# Mutational series of a nanobody designed against DeSI-like protein At4g17486

The target was the PPPDE domain of the Arabidopsis thaliana DeSI-like protein At4g17486.

Target sequence: TPVYLNVYDLTPVNNYLYWFGIGIFHSGIEAHNLEYCYGAHEYPTSGVYEVEPRNCPGFIFRRSVLLGTTSMSRSDFRSYMEKLSRKYHGDTYHLIAKNCNHFTEEVCLQLTGKPIPGWINRLARVGSFCNCLLPESI

Starting nanobody, numbered sequentially: EVQLVESGGGLVQAGGSLRLSCAASGFIVSRNVLGWYRQAPGKQRVVVASISSFEETDYPDSVKGRFTISRDNAKNTVYLQMNSLKPEDTAVYYCAKKSPAPIGLDHWGQGTQVTVSS

Computed backbone of the complex, before any changes:
Amino acid sequence: TPVYLNVYDLTPVNNYLYWFGIGIFHSGIEAHNLEYCYGAHEYPTSGVYEVEPRNCPGFIFRRSVLLGTTSMSRSDFRSYMEKLSRKYHGDTYHLIAKNCNHFTEEVCLQLTGKPIPGWINRLARVGSFCNCLLPESI
Amino acid sequence: EVQLVESGGGLVQAGGSLRLSCAASGFIVSRNVLGWYRQAPGKQRVVVASISSFEETDYPDSVKGRFTISRDNAKNTVYLQMNSLKPEDTAVYYCAKKSPAPIGLDHWGQGTQVTVSS
């Protein structure tokens, strides 16, 4: 069964930002005709949402990237996602330190041994590096 | 179109029970993150129960053990069972669907009044 990474723009202006390598993206993992993504909410429970593939509410679909295949059934894949979601609470969502692309990257690493394409989470990675170099007051 | 319609509110004596219903349309309740909120006069809206897409529930200490969120997937409806009601529980109760976007476009019902008399 194919496993896809579905990548979305956060804003219509991403087409301009993408040309400069600084686009802001959201991503989700698609398998068995369901898409899983990590998002924010105020509860100390799972922030992993199940959405229709390529139709995550609030985002603009950009493209799909084939990650590989899985031998897991639909129910086994959902159980895998449920277990993983215990590390991804809605109230711990953070645009820089722990966002949707960190979730999809962990899934990609566990399933394929490879990270997601680097451009998808570049701004968060730059932000994390800069945050370590900046004084706390800034 | 996403719609949430609350019902089941009313007047009840302290110590009594009510069950609120939230009929959902335009989305599948079992795949979504939902919550019940309340807003007392002059106060901010606060959460009183939540349920994740994996059926994990959470409650603030003020209602834990007294309130239970549940869902009926066949009816696409979310419930709030409120037991051992106190006058402090008097508020307008709202059902909400949470959005996965970082700046959420949550959907809210119109609310249902719950009044607990002493």

All structures and binding effects described here are computed estimates that await experimental confirmation.

## 1. Variant A101→P

In the starting binder, the initial parent sequence, CDR3 residue A101 rested against target G58 and F59. In the prediction, A101→P seemed to diminish affinity. Proline instead met target G39, A40 and Y93, and binder S99 lost its backbone hydrogen bond to target Y49. The ring may have redirected the loop in this background.

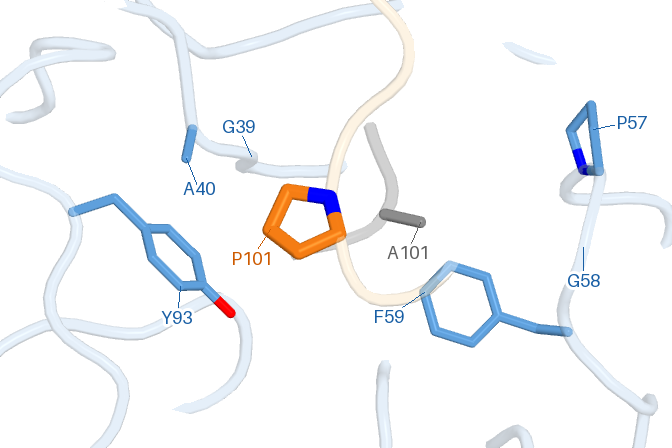
A101→P, with the old side chain in gray, the new one in orange, and target G39, A40, P57, G58, F59 and Y93 in blue. Dashes in these pictures mark polar contacts in a single prediction; only those that persist from model to model count as bonds in the text.

## 2. Variant S99→V

The backbone of CDR3 residue S99 was hydrogen-bonded to target Y49. The model indicated impaired binding for S99→V. Valine only grazed target A40, while binder V33 lost contact with target Y43 and Y49. Introduced alone, the branched side chain apparently unsettled neighboring contacts.

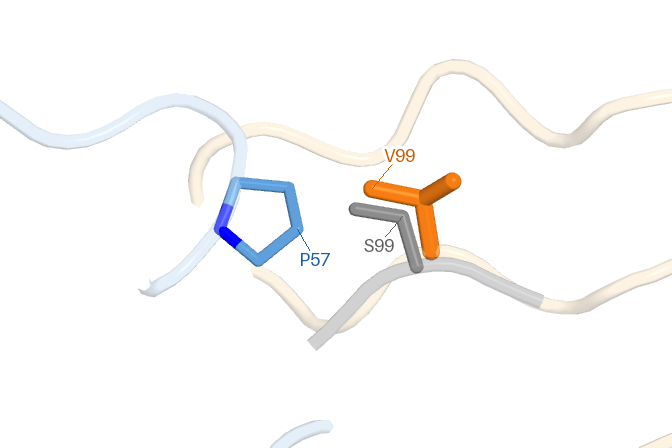
S99→V, shown with target P57.

## 3. Variant V33→P/P100→Q/A101→G/P102→A

CDR1 residue V33 contacted target H41, Y43 and Y49, while CDR3 residues 100–102 together covered target L10, Y49, C56, G58 and F59. With these mutations engineered in, the binder was predicted to be a far looser partner. No reliable pose emerged. Exchanging two prolines and adding a glycine may have made CDR3 too flexible, although no mutation was isolated.

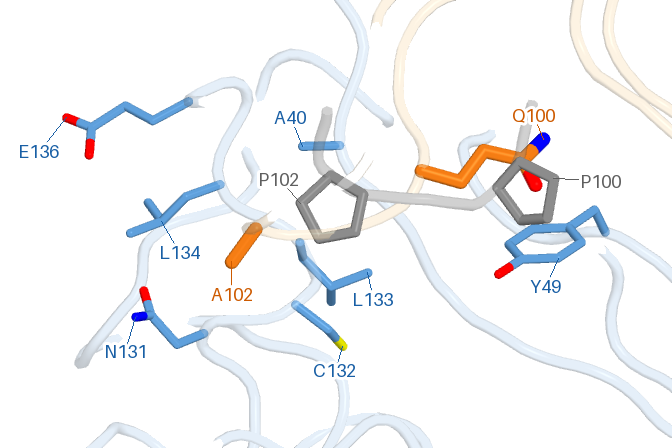
P102→A and P100→Q, with target residues including A40, Y49, C132 and L133.

## 4. Variant G35→L

CDR1 residue G35 lay just within reach of target Y43. Once G35→L was made, the modelled interaction was undermined. Leucine brushed target E42, and binder V33 and Y37 lost their contacts with target Y43, which met binder D58 and Y59 instead. The added bulk probably displaced this tyrosine.

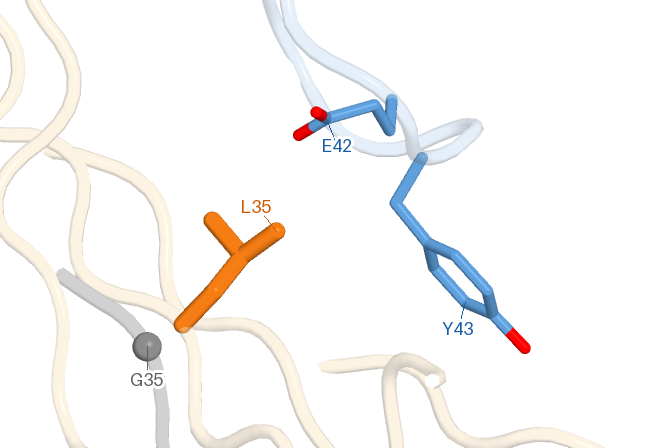
G35→L, with target E42 and Y43.

## 5. Variant V33→P/S53→I/S99→V/A101→P

CDR2 residue S53 hydrogen-bonded to the backbone of target V48 and, through its own backbone, to target R78. Binder V33 touched target H41, Y43 and Y49, binder S99 bonded to Y49, and binder A101 met G58 and F59. Versus the parent sequence, this variant was predicted to bind slightly better, and it became the new parent.

P33 lay against target H41, G47, V48 and Y49. I53 covered target V48, Y49 and E50 and kept the bond to R78, whereas V99 had no stable contact and P101 only skimmed target F59. Since S99→V and A101→P had each ranked worse alone, nonpolar packing by P33 and I53 along the target strand may have compensated, or the mutations may have acted cooperatively.

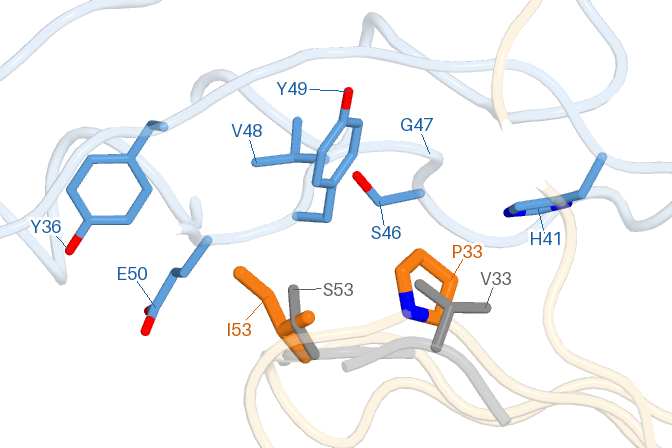
V33→P and S53→I, with target Y36, H41 and S46 through E50.

## 6. Variant N32→V/G35→E/I53→R/D58→I

Binder N32 and G35 lightly touched target Y49 and Y43, respectively. Binder I53 engaged target V48–E50 and R78, and binder D58 met target P44. With all four mutations present, the binder's hold was expected to loosen greatly. The complex could not be modelled with confidence. New charges at the closely packed positions 35 and 53 were a possible cause.

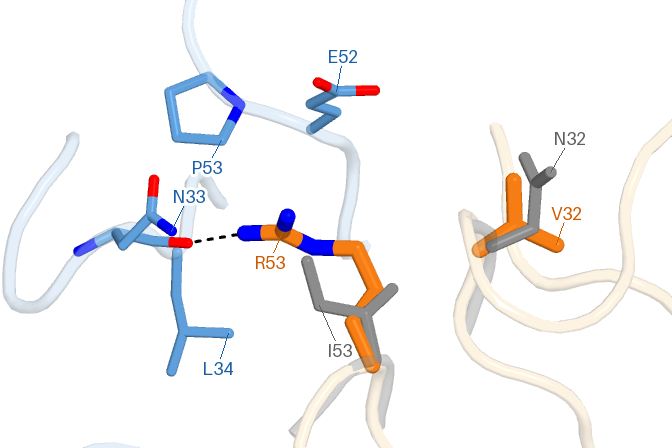
I53→R and N32→V, with the parent binder superimposed on the new pose and target N33, L34, E52 and P53 drawn.

## 7. Variant P33→V/L34→Q/S52→D/I53→A

Binder P33 and I53 lined the target strand around V48 and Y49. Binder L34 made marginal contact with target Y43, as did binder S52 with target T45 and S46. The combination seemed to diminish computed affinity sharply and gave no dependable pose. Reduced strand packing or the larger, charged residue at position 52 could have contributed.

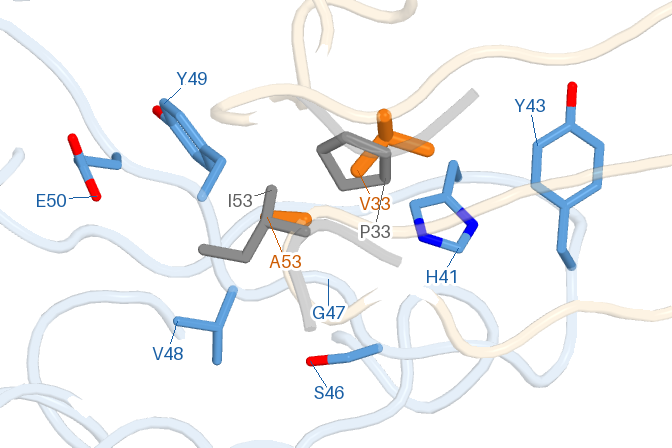
P33→V and I53→A, with target H41, Y43 and S46 through E50.

## 8. Variant L34→N

CDR1 residue L34 scarcely reached target Y43. Modelling of L34→N returned essentially unaltered binding, and the parent sequence was kept. N34 made a backbone hydrogen bond to target Y43, but binder Y37 no longer packed against that tyrosine, and binder I53 lost target E50 and R78. Gains and losses plausibly cancelled.

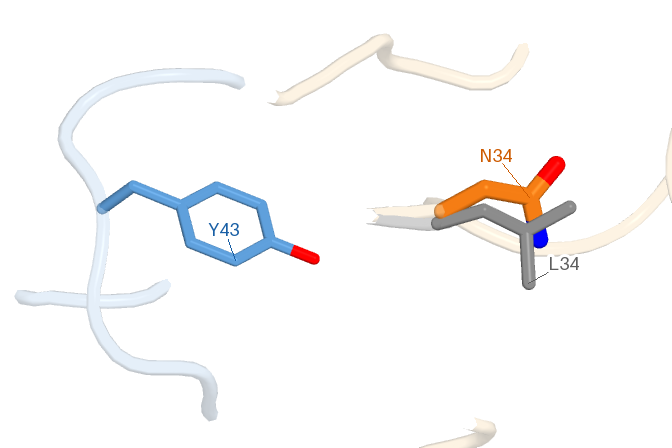
L34→N, with target Y43.

## 9. Variant R31→Y/S52→Q/F54→Q/P101→I

Binder R31 formed a salt bridge with target E52 and a backbone hydrogen bond with E50. Binder F54 sat against target V48, R78, M81, E82 and S85, while binder S52 and P101 made only glancing contacts. Carrying these mutations, the nanobody was predicted to be a much looser partner. Its placement was uncertain, but loss of the charge pair, loss of aromatic packing and crowding at position 52 were all candidate explanations.

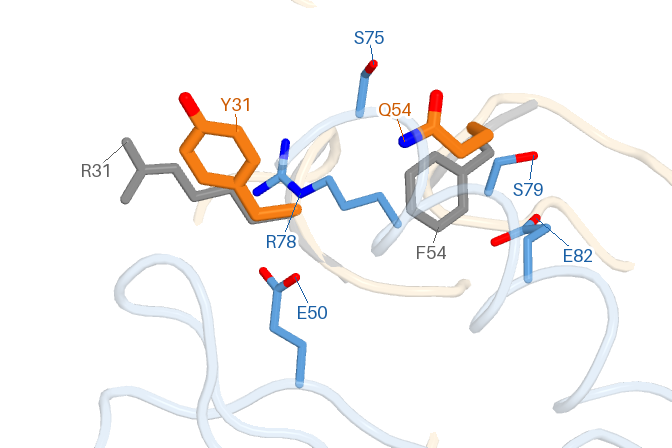
F54→Q and R31→Y, with the parent binder superimposed on the new pose and target E50, S75, R78, S79 and E82 drawn.

## 10. Variant S52→L

CDR2 residue S52 lightly touched target T45 and S46. Once S52→L was introduced, the computed interaction was severely weakened. No trustworthy pose was available to show why. Leucine, aspartate and glutamine here all occurred in variants ranked far worse, suggesting little room beside this target loop.

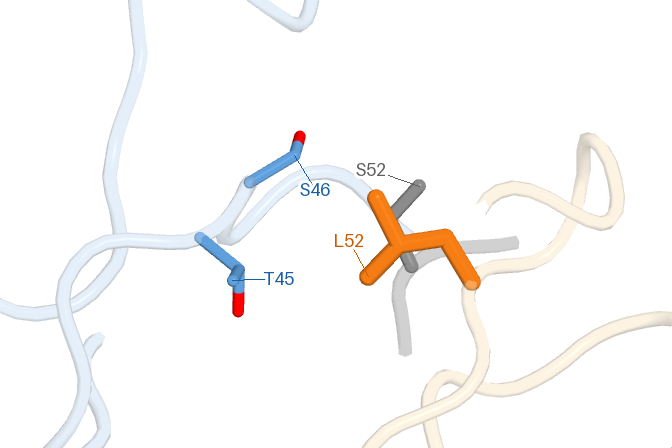
S52→L, with target T45 and S46.

## 11. Variant K98→M

CDR3 residue K98 contacted target H41 and formed a salt bridge with target E42. Relative to the parent sequence, K98→M bound better in the model and was carried forward. Methionine retained the H41 contact, and binder V47, D58 and P102 gained packing against target E42, Y43 and G58, respectively. An uncharged chain of similar length may have been less costly to bury, outweighing the lost salt bridge.

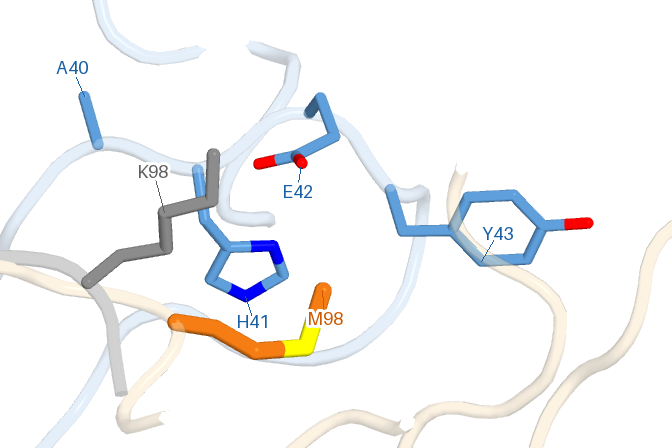
K98→M, with target A40, H41, E42 and Y43.

## 12. Variant P100→D

CDR3 residue P100 now only grazed target A40. Provided P100→D was present, the binder's hold was predicted to tighten slightly, and this variant became the parent sequence. Aspartate made no persistent target contact. However, binder V99 and P101 gained packing against target G47 and F59, respectively, while binder P102 lost target L10. The benefit was probably indirect, with removal of the proline letting the loop resettle.

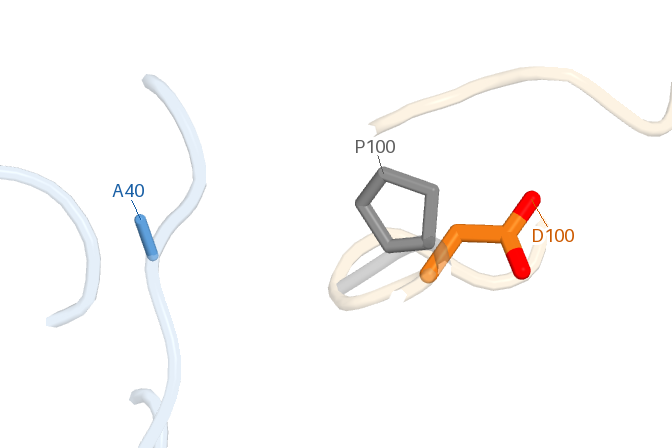
P100→D, with target A40.

## 13. Variant S50→V

CDR2 residue S50 lay against target Y43 and hydrogen-bonded to target T45. S50→V appeared to lower predicted affinity. Valine touched both residues but could not form the hydrogen bond, suggesting that the hydroxyl mattered more than added nonpolar surface.

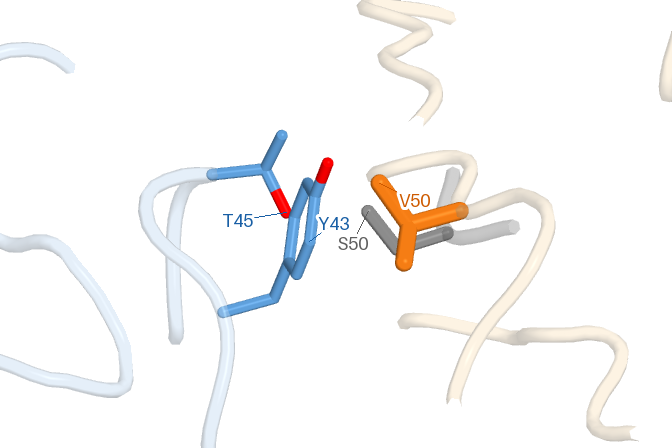
S50→V, with target Y43 and T45.

## 14. Variant V99→F

In this parent, binder V99 nestled among target G39, H41, G47 and Y49. The model reported greatly impaired binding for V99→F. Phenylalanine exchanged that packing for a backbone hydrogen bond with target A40, and binder Y37 and V47 lost contact with target E42. The ring was probably too large for the space valine had filled.

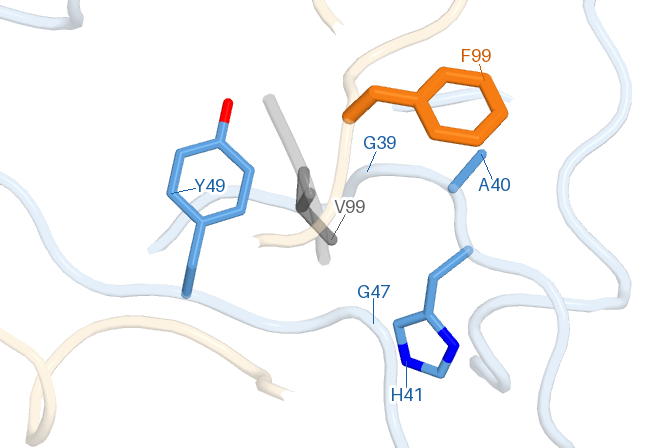
V99→F, with target G39, A40, H41, G47 and Y49.

## 15. Variant F54→S

CDR2 residue F54 bridged target V48 and the helical residues R78, M81, E82 and S85. With F54→S built in, the binder was expected to be a far looser partner. Serine retained only the E82 contact, presumably being too small and polar to cover the surface between strand and helix.

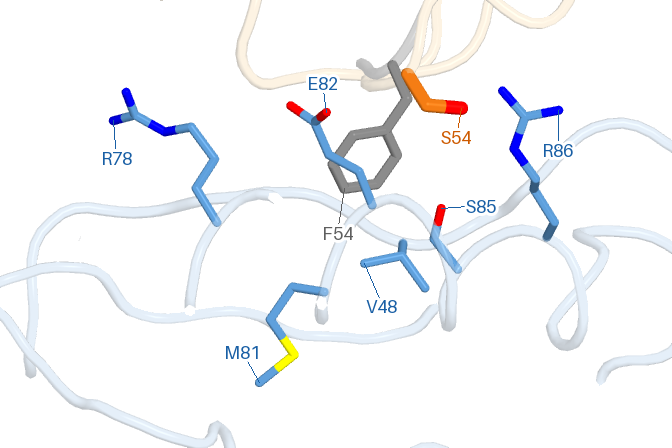
F54→S, with target V48, R78, M81, E82, S85 and R86.

## Final design and target preferences

Variant 12 ranked highest, with far better predicted binding than the starting nanobody, from which it differed by V33→P/S53→I/K98→M/S99→V/P100→D/A101→P.

Final sequence: EVQLVESGGGLVQAGGSLRLSCAASGFIVSRNPLGWYRQAPGKQRVVVASISIFEETDYPDSVKGRFTISRDNAKNTVYLQMNSLKPEDTAVYYCAKMVDPPIGLDHWGQGTQVTVSS

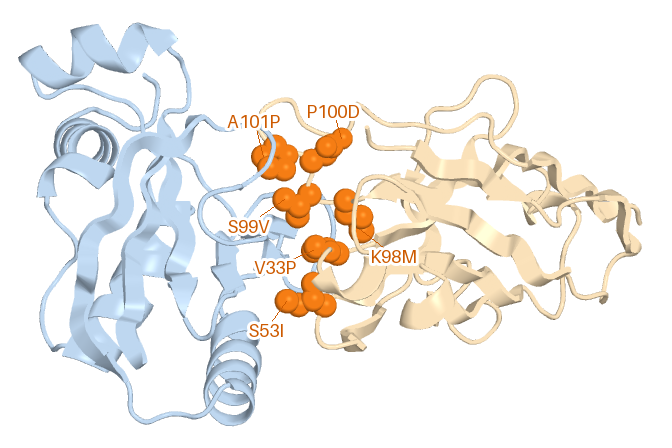
The final complex, with the target in pale blue, the binder in pale orange and side chains that differ from the start as orange spheres.

The predictions favored a largely nonpolar center. Aromatic binder F54 faced the target helix, binder P33 and I53 lined the strand around target Y49, and uncharged binder M98 lay beside target H41. Binder V99 fitted between target G39 and Y49, and binder P101 and P102 covered target F59. P33, I53, V99 and P101 were supported only as a set, and the last two were unfavorable when introduced singly.

Polar contacts completed the modelled interface: binder R31 paired with target E52, the hydroxyl of binder S50 bonded to target T45, and binder E56 bonded to the backbone of target S46. Binder position 34 tolerated asparagine, and position 100 slightly preferred aspartate to proline. The predictions disfavored bulk at binder positions 35 and 52, an aromatic ring at 99, loss of the hydroxyl at 50 and a small polar residue at 54.